# Shaping an antibody interface against a regulator of ribonuclease activity B domain

The target is a regulator of ribonuclease activity B domain-containing protein from Gammaproteobacteria.

Target sequence, whose residues carry no prefix: MTFPNDETGQILAEMQDAGIDLSIIHPVVFFQLFEKKEQAQAMADYLAEHAPEMELVIHPDETPNVWDLDCTVKMLPCYDAIVAQEAQLEQLAAKYNGYNDGWGMEA

Starting antibody Fv, numbered sequentially along its heavy (H:) and light (L:) chains: VH: QVQLVQSGAEVKKPGASVKVSCKGSGYTFTDYAIHWVRQAPGQRLEWIGEIFPGDGETKYNQKFKGRVTLTVDISASTAYMELSSLRSEDTAVYYCARVTPRYGFDIWGQGTLVTVSS VL: DVVMTQSPLSLPVTPGEPASISCRSSQSHGFKQRKRLFNWYLQKPGQSPQLLIYGVSKRFSGVPDRFSGSGSGTDFTLKISRVEAEDVGVYYCMQILEGIVTFGQGTKVEIK

This is the structural model for those sequences.
């Protein structure tokens, strides 16, 4: 299987090369950063109402005065689905003064 | 206007110490980390370490750990870098820079030349 | 230890022509990946470094649109579509990963 030649495609190719079965559902985590805990909480509250299937965790980042919101979705980790989910969460985070910080899967 | 203003040039002998100051203005000093970076003549930028004024916590490039101390004076909105046991290879321009989560190093001080010579 | 390797180290250009600078990180990686702070800086002669590109591809305030950044994984590129005289200086890539800051060697862009 070939992937687009961008960061998302490279990560998926590396997972496939490592023997991860990309044809089944995985918990995929999407990372958002905020400079205030209240902003992270506001986005989390919105998601809890409008996307209750997401698992949401707020925690302090390694960078001082930064808060993470981890959004976990059980999904088929195909390129188009990951790109679409990341873009949607990035747009929403921006409304709460947050930033997209990428995505990942457990190996 | 966000600014970082550093202390003036220093001339030191080998074995001495130097303390460079970096005064922040135009923003809440305790909100963002201050990093220190140096540049020897004609050389690349080299990271020294980080201090967060909000809690005083530090991280150091291992190359400098044991010789460098980063501190802050919150009431003066000033960060300090002290480098001890100076050698001639420590001759460089020393910069402070602010880090924000969105932009990284977005504001730099003007630099402080430290010259170490016999 | 993370090493950032820039290419080329010296880049003489003719005004109005394009320029391209690459940066490669030696870091290892996992599958739970965060976007890294990956930035490009310009140090004009006699000045402090200034932020040019942040987050791989985003132009900082006031940076002309002739500058663009791209890349993923360990390979990143800065492009200048039409070099102007004011673009001379040394360009550095920079990465923050796990609290450690690493700079590339620098690429000196000069008018030939």

Every structure and outcome here is a computer prediction, and none has been confirmed by experiment.

## CDR-H2 and the light-chain loops

Problem: H:F52, in CDR-H2, rests against the target's loop residues P64 and N65. What follows from F to W at position H:52?

Solution: The variant ranks worse, so the starting design remains the template, the best design so far. Tryptophan cannot be placed reliably, leaving its contacts unknown.

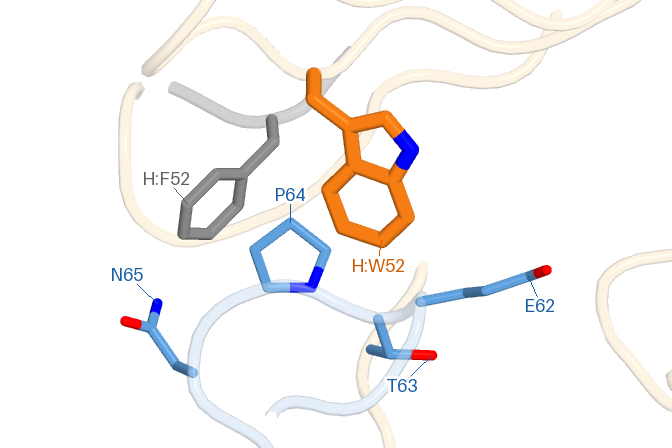
F to W at position H:52 beside P64 and N65, with the old side chain gray, the new one orange and target residues blue. Dashes in these pictures mark polar contacts in a single prediction; the description keeps to bonds found in a majority of the models.

Problem: L:R34, in CDR-L1, touches target F31 and forms salt bridges with D61, D68 and D101. What does R to D at position L:34 do?

Solution: It ranks far worse. No dependable pose emerges, but these acidic neighbours plausibly repel aspartate.

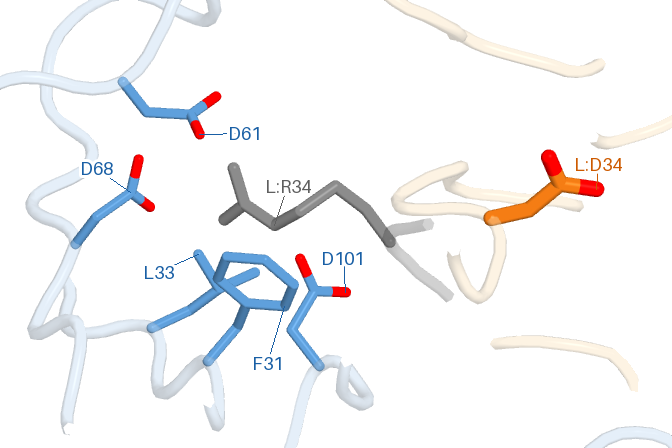
R to D at position L:34 among target F31, D61, D68 and D101.

Problem: Back at P64 and N65, how does F to L at position H:52 fare?

Solution: The modelled interface deteriorates. The pose is too uncertain to show why.

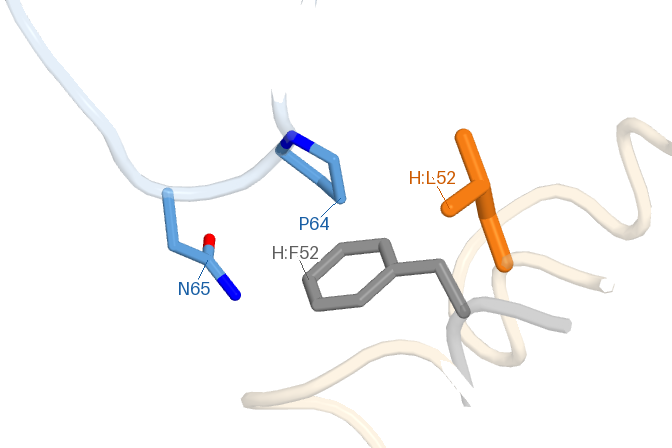
F to L at position H:52 beside P64 and N65.

Problem: L:K35, in CDR-L1, lies against D101, and their backbones share a hydrogen bond. What about K to L at position L:35?

Solution: This variant ranks better and becomes the template. Leucine keeps those contacts, adds hydrogen bonding to D101 through its backbone and reaches G102, while L:K32 gains packing against E106. A shorter, nonpolar side chain may sit more snugly along this strand.

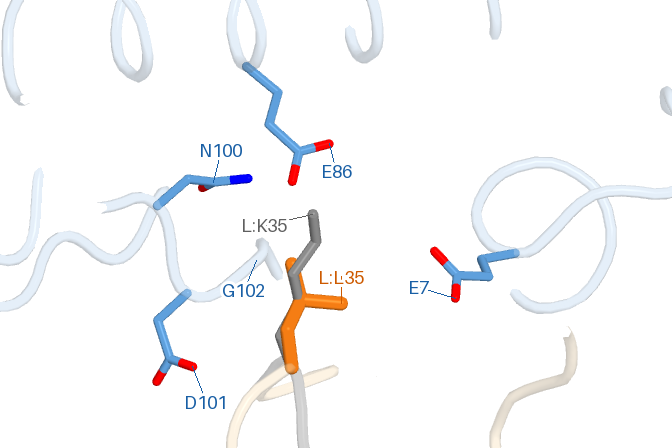
K to L at position L:35 near N100, D101 and G102.

Problem: L:V56, in CDR-L2, touches the helix residue E7. Does V to I at position L:56 matter?

Solution: The modelled interface improves, and the change is kept. Isoleucine still touches E7, and L:F31 meets A18, as it does in the starting design. The extra carbon may adjust the fit, though the local contacts offer no clear explanation.

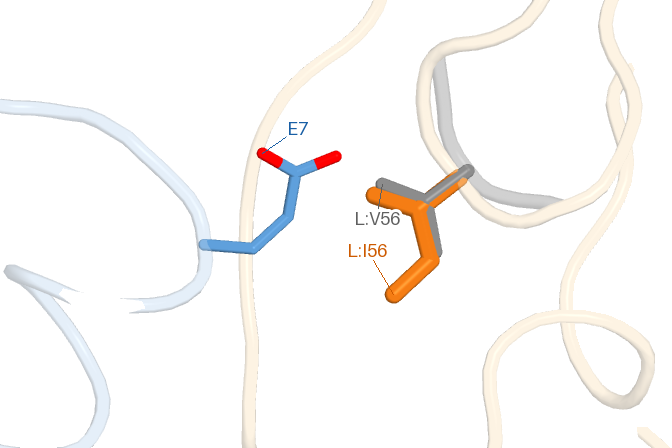
V to I at position L:56 next to E7.

## CDR-L1 and the target's tail

Problem: L:F31 nestles among E14, M15, A18, I20 and A107, with a backbone hydrogen bond to M105. What comes of F to N at position L:31?

Solution: The modelled interface deteriorates sharply. The backbone bond survives, but all that packing disappears. Asparagine is probably too small and polar for this largely hydrophobic pocket.

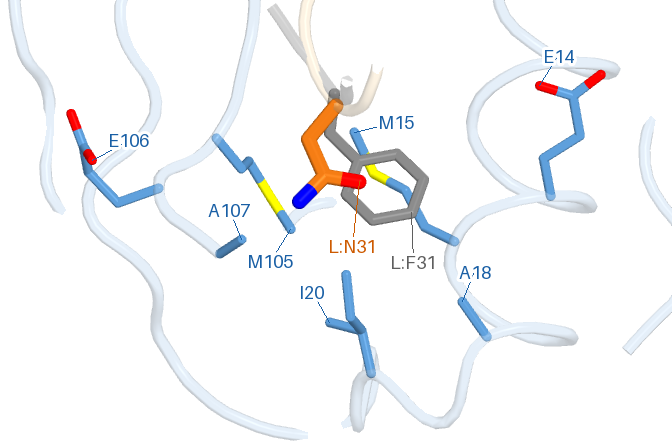
F to N at position L:31 among M15, A18, I20 and M105.

Problem: L:K32 lies against target F31, G104, M105 and E106, forming a salt bridge with the last. How does K to H at position L:32 compare?

Solution: It ranks worse. Histidine retains only target F31 and G104, suggesting a cost to releasing the tail with nothing in return.

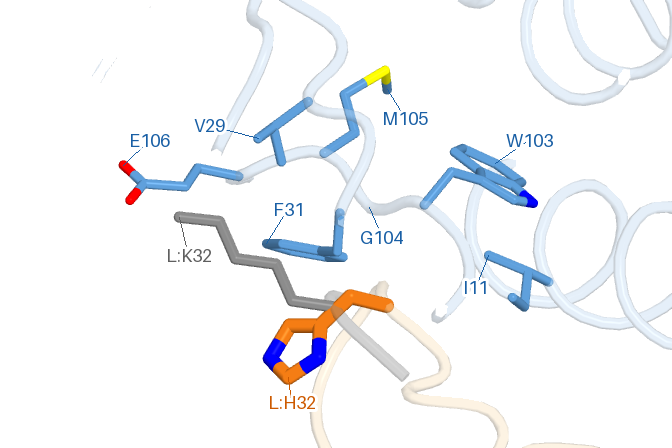
K to H at position L:32 near target F31, G104 and E106.

Problem: Starting from the same lysine contacts, what does K to V at position L:32 give?

Solution: This too ranks worse, so lysine stays. Valine holds target F31 and G104 but seems too short for M105 and E106. New packing between framework residue L:S72 and E7 apparently fails to compensate.

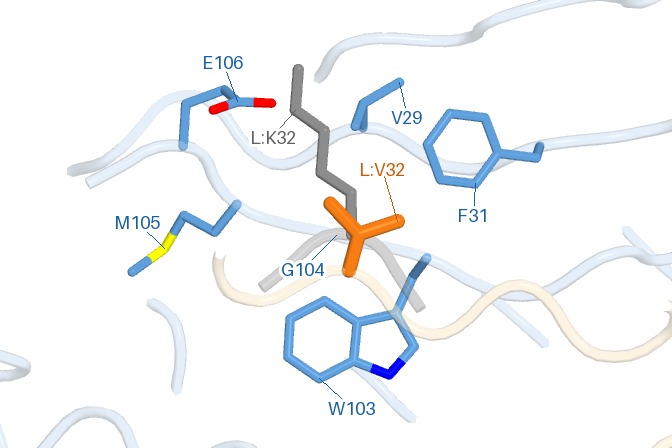
K to V at position L:32 near target F31, M105 and E106.

## The heavy-chain loops

Problem: H:P101, in CDR-H3, contacts E35, V66 and Y99. What happens with P to A at position H:101?

Solution: The modelled interface improves, and alanine joins the template. It touches only V66, and the hydrogen bond from L:S57 to E7 disappears. These losses do not explain the gain; perhaps alanine relieves crowding or frees the loop's backbone.

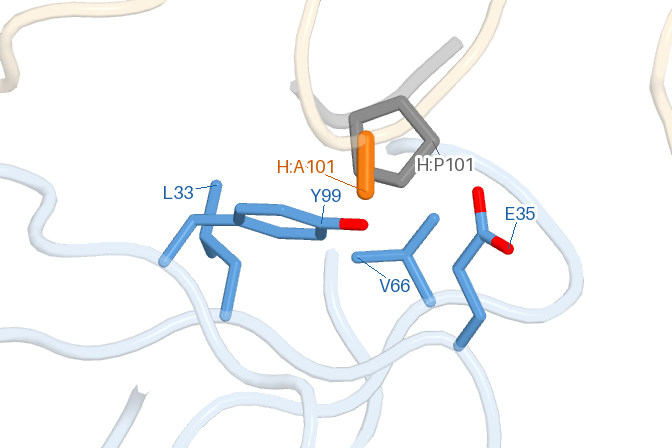
P to A at position H:101 beside E35, V66 and Y99.

Problem: With H:A101 touching only V66, what is the effect of A to Y at position H:101?

Solution: The variant ranks far worse, even though contacts with E35 and Y99 return, along with the bond from L:S57 to E7. Together with the proline result, this suggests a site with little room.

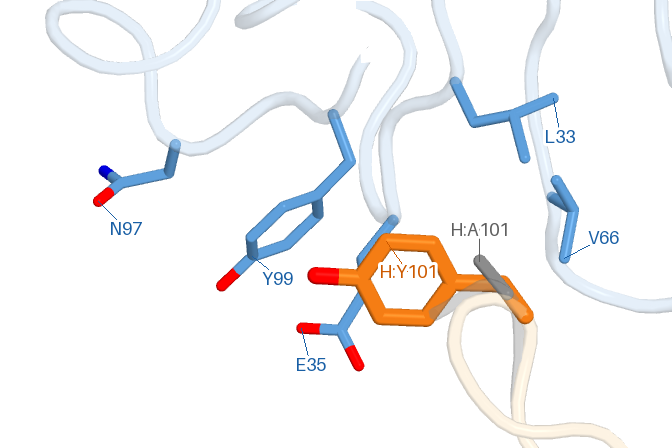
A to Y at position H:101 beside E35, V66 and Y99.

Problem: H:F52 still sits against P64 and N65. Where does F to I at position H:52 rank?

Solution: Far worse than the template. Isoleucine keeps P64 but loses N65, while backbone hydrogen bonds appear from H:T30 to N65 and from L:E98 to E62. A branched side chain may cover this loop less well than a flat ring.

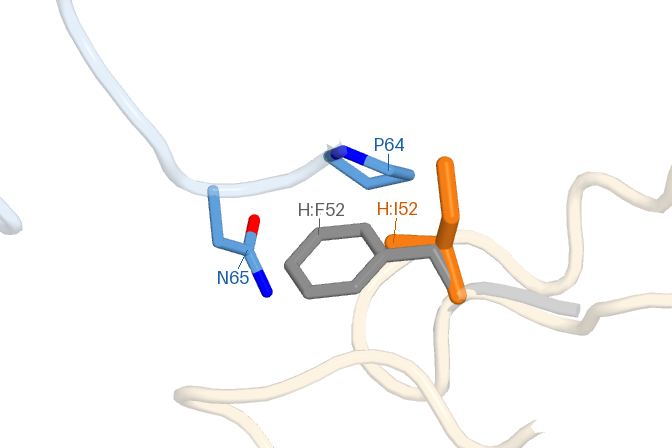
F to I at position H:52 against P64 and N65.

Problem: On the current template, how does F to W at position H:52 suit that same loop?

Solution: The modelled interface deteriorates greatly. Tryptophan touches both P64 and N65, so lost contacts are not the explanation. Since leucine and isoleucine also rank worse, the site seems to favor phenylalanine's particular size and shape.

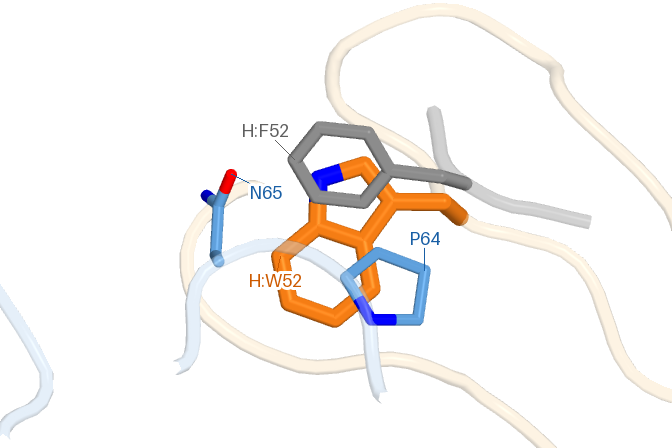
F to W at position H:52 against P64 and N65.

## CDR-L1 and the CDR3 loops

Problem: L:F31 occupies the pocket lined by E14, M15, A18, I20 and A107. What about F to Y at position L:31?

Solution: The ranking hardly moves, and the template keeps phenylalanine. Tyrosine preserves the M105 backbone bond and all the packing except A18. Set against asparagine, this suggests that the aromatic ring is what matters.

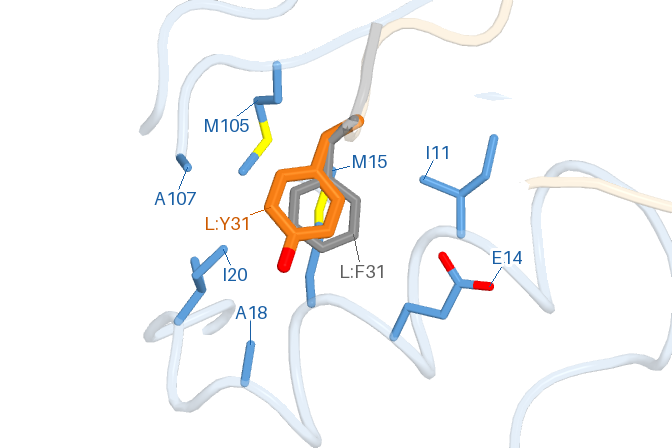
F to Y at position L:31 among E14, M15, I20 and A107.

Problem: H:R102, in CDR-H3, leans on Y99. L:R36, in CDR-L1, touches L33 and D101, forms salt bridges with D61 and D101, and bonds to D101 through its backbone. What happens when R to P at position H:102 accompanies R to H at position L:36?

Solution: The pair ranks better, and both changes enter the template. Proline stays against Y99. Histidine replaces the salt bridges with hydrogen bonds and keeps the other contacts. Meanwhile, L:R34 gains a salt bridge to D70 and stops packing against D101. Proline may stiffen its loop, or histidine may fit the acidic patch more neatly, but neither can be credited alone.

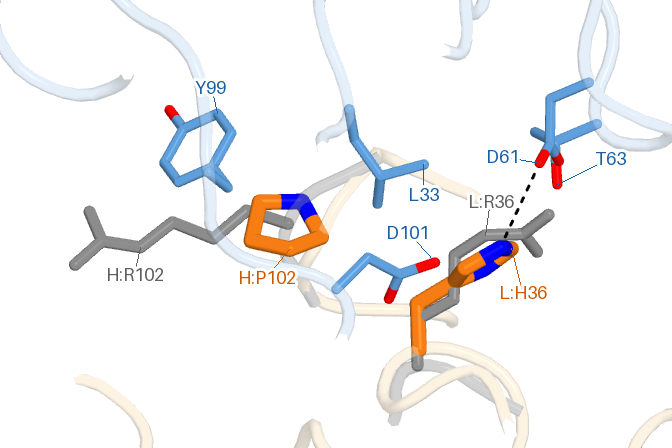
R to H at position L:36 and R to P at position H:102, with D61, Y99 and D101.

Problem: L:K32 still spans target F31, G104, M105 and its salt-bridge partner E106. How does K to I at position L:32 fare?

Solution: It ranks about level and is not adopted. Like histidine and valine, isoleucine keeps only target F31 and G104. L:F31 also loses A18, and L:R34 its bridge to D70. However, L:Q33 gains packing with I11 and a backbone hydrogen bond with W103, which may offset those losses in this template.

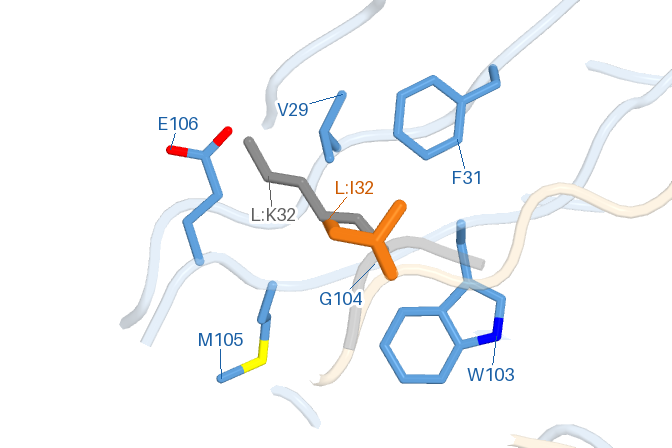
K to I at position L:32 near target F31, W103 and G104.

Problem: L:E98, in CDR-L3, only grazes E62. What does E to D at position L:98 do?

Solution: The modelled interface holds roughly steady, and the template stands. Aspartate lies near the like-charged E62, but exchanging acids at so marginal a contact probably matters little.

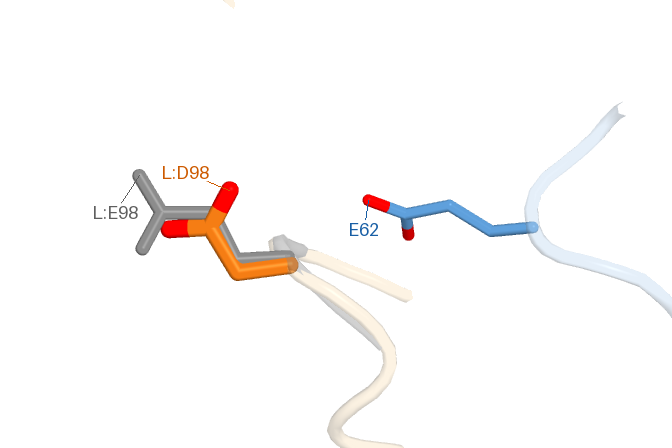
E to D at position L:98 beside E62.

Problem: L:R34 now touches target F31 and forms salt bridges with D68 and D70. What follows from R to P at position L:34?

Solution: The variant ranks about the same, so arginine stays. Proline keeps target F31 but loses the bridges. Elsewhere, H:K59 gains a salt bridge to E62, and L:K58 trades its E90 bridge for a hydrogen bond to the N100 backbone. L:K32 leaves target F31, and L:G99 loses its bond to E62. These shifts may balance out, suggesting that aspartate's earlier penalty owes more to added negative charge than to missing arginine, although the templates differ.

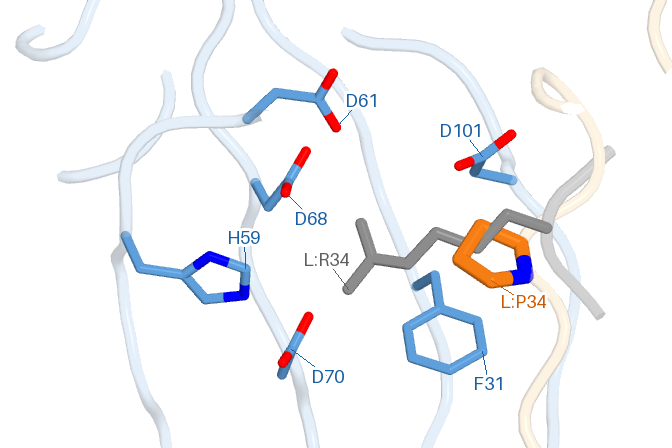
R to P at position L:34 among target F31, D68 and D70.

## The whole interface

The best design ranks far better than the start and has a confidently predicted interface. It carries forward H:A101, H:P102, L:L35, L:H36 and L:I56.

Its sequence is: VH: QVQLVQSGAEVKKPGASVKVSCKGSGYTFTDYAIHWVRQAPGQRLEWIGEIFPGDGETKYNQKFKGRVTLTVDISASTAYMELSSLRSEDTAVYYCARVTAPYGFDIWGQGTLVTVSS VL: DVVMTQSPLSLPVTPGEPASISCRSSQSHGFKQRLHLFNWYLQKPGQSPQLLIYGISKRFSGVPDRFSGSGSGTDFTLKISRVEAEDVGVYYCMQILEGIVTFGQGTKVEIK

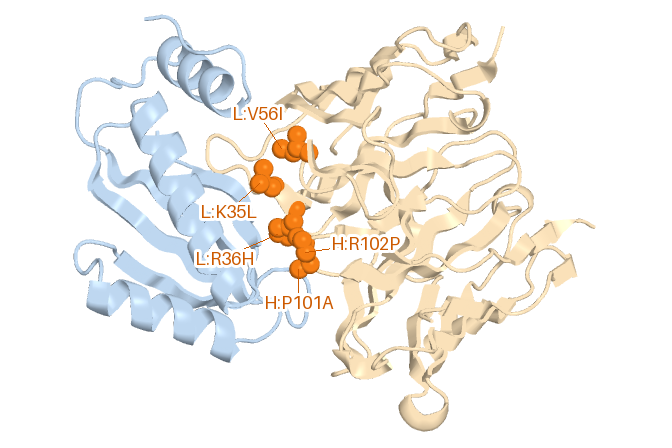
The final complex, with the target pale blue, the binder pale orange and side chains that differ from the start as orange spheres.

The predictions favor an interface built around CDR-L1. That means an aromatic ring at L:31 for the pocket by M15 and I20, and leucine at L:35 along the D101 strand. Lysine at L:32 reaches E106, though isoleucine can match it. Facing the acidic patch, L:34 accepts arginine or proline, while histidine at L:36 is supported only together with proline at H:102. Beyond this loop, the models prefer phenylalanine at H:52 against P64 and N65, a small residue at H:101, and isoleucine at L:56.

They disfavor negative charge at L:34, a small polar residue at L:31, histidine or valine at L:32, bulk at H:101, and either a larger ring or a branched aliphatic side chain at H:52.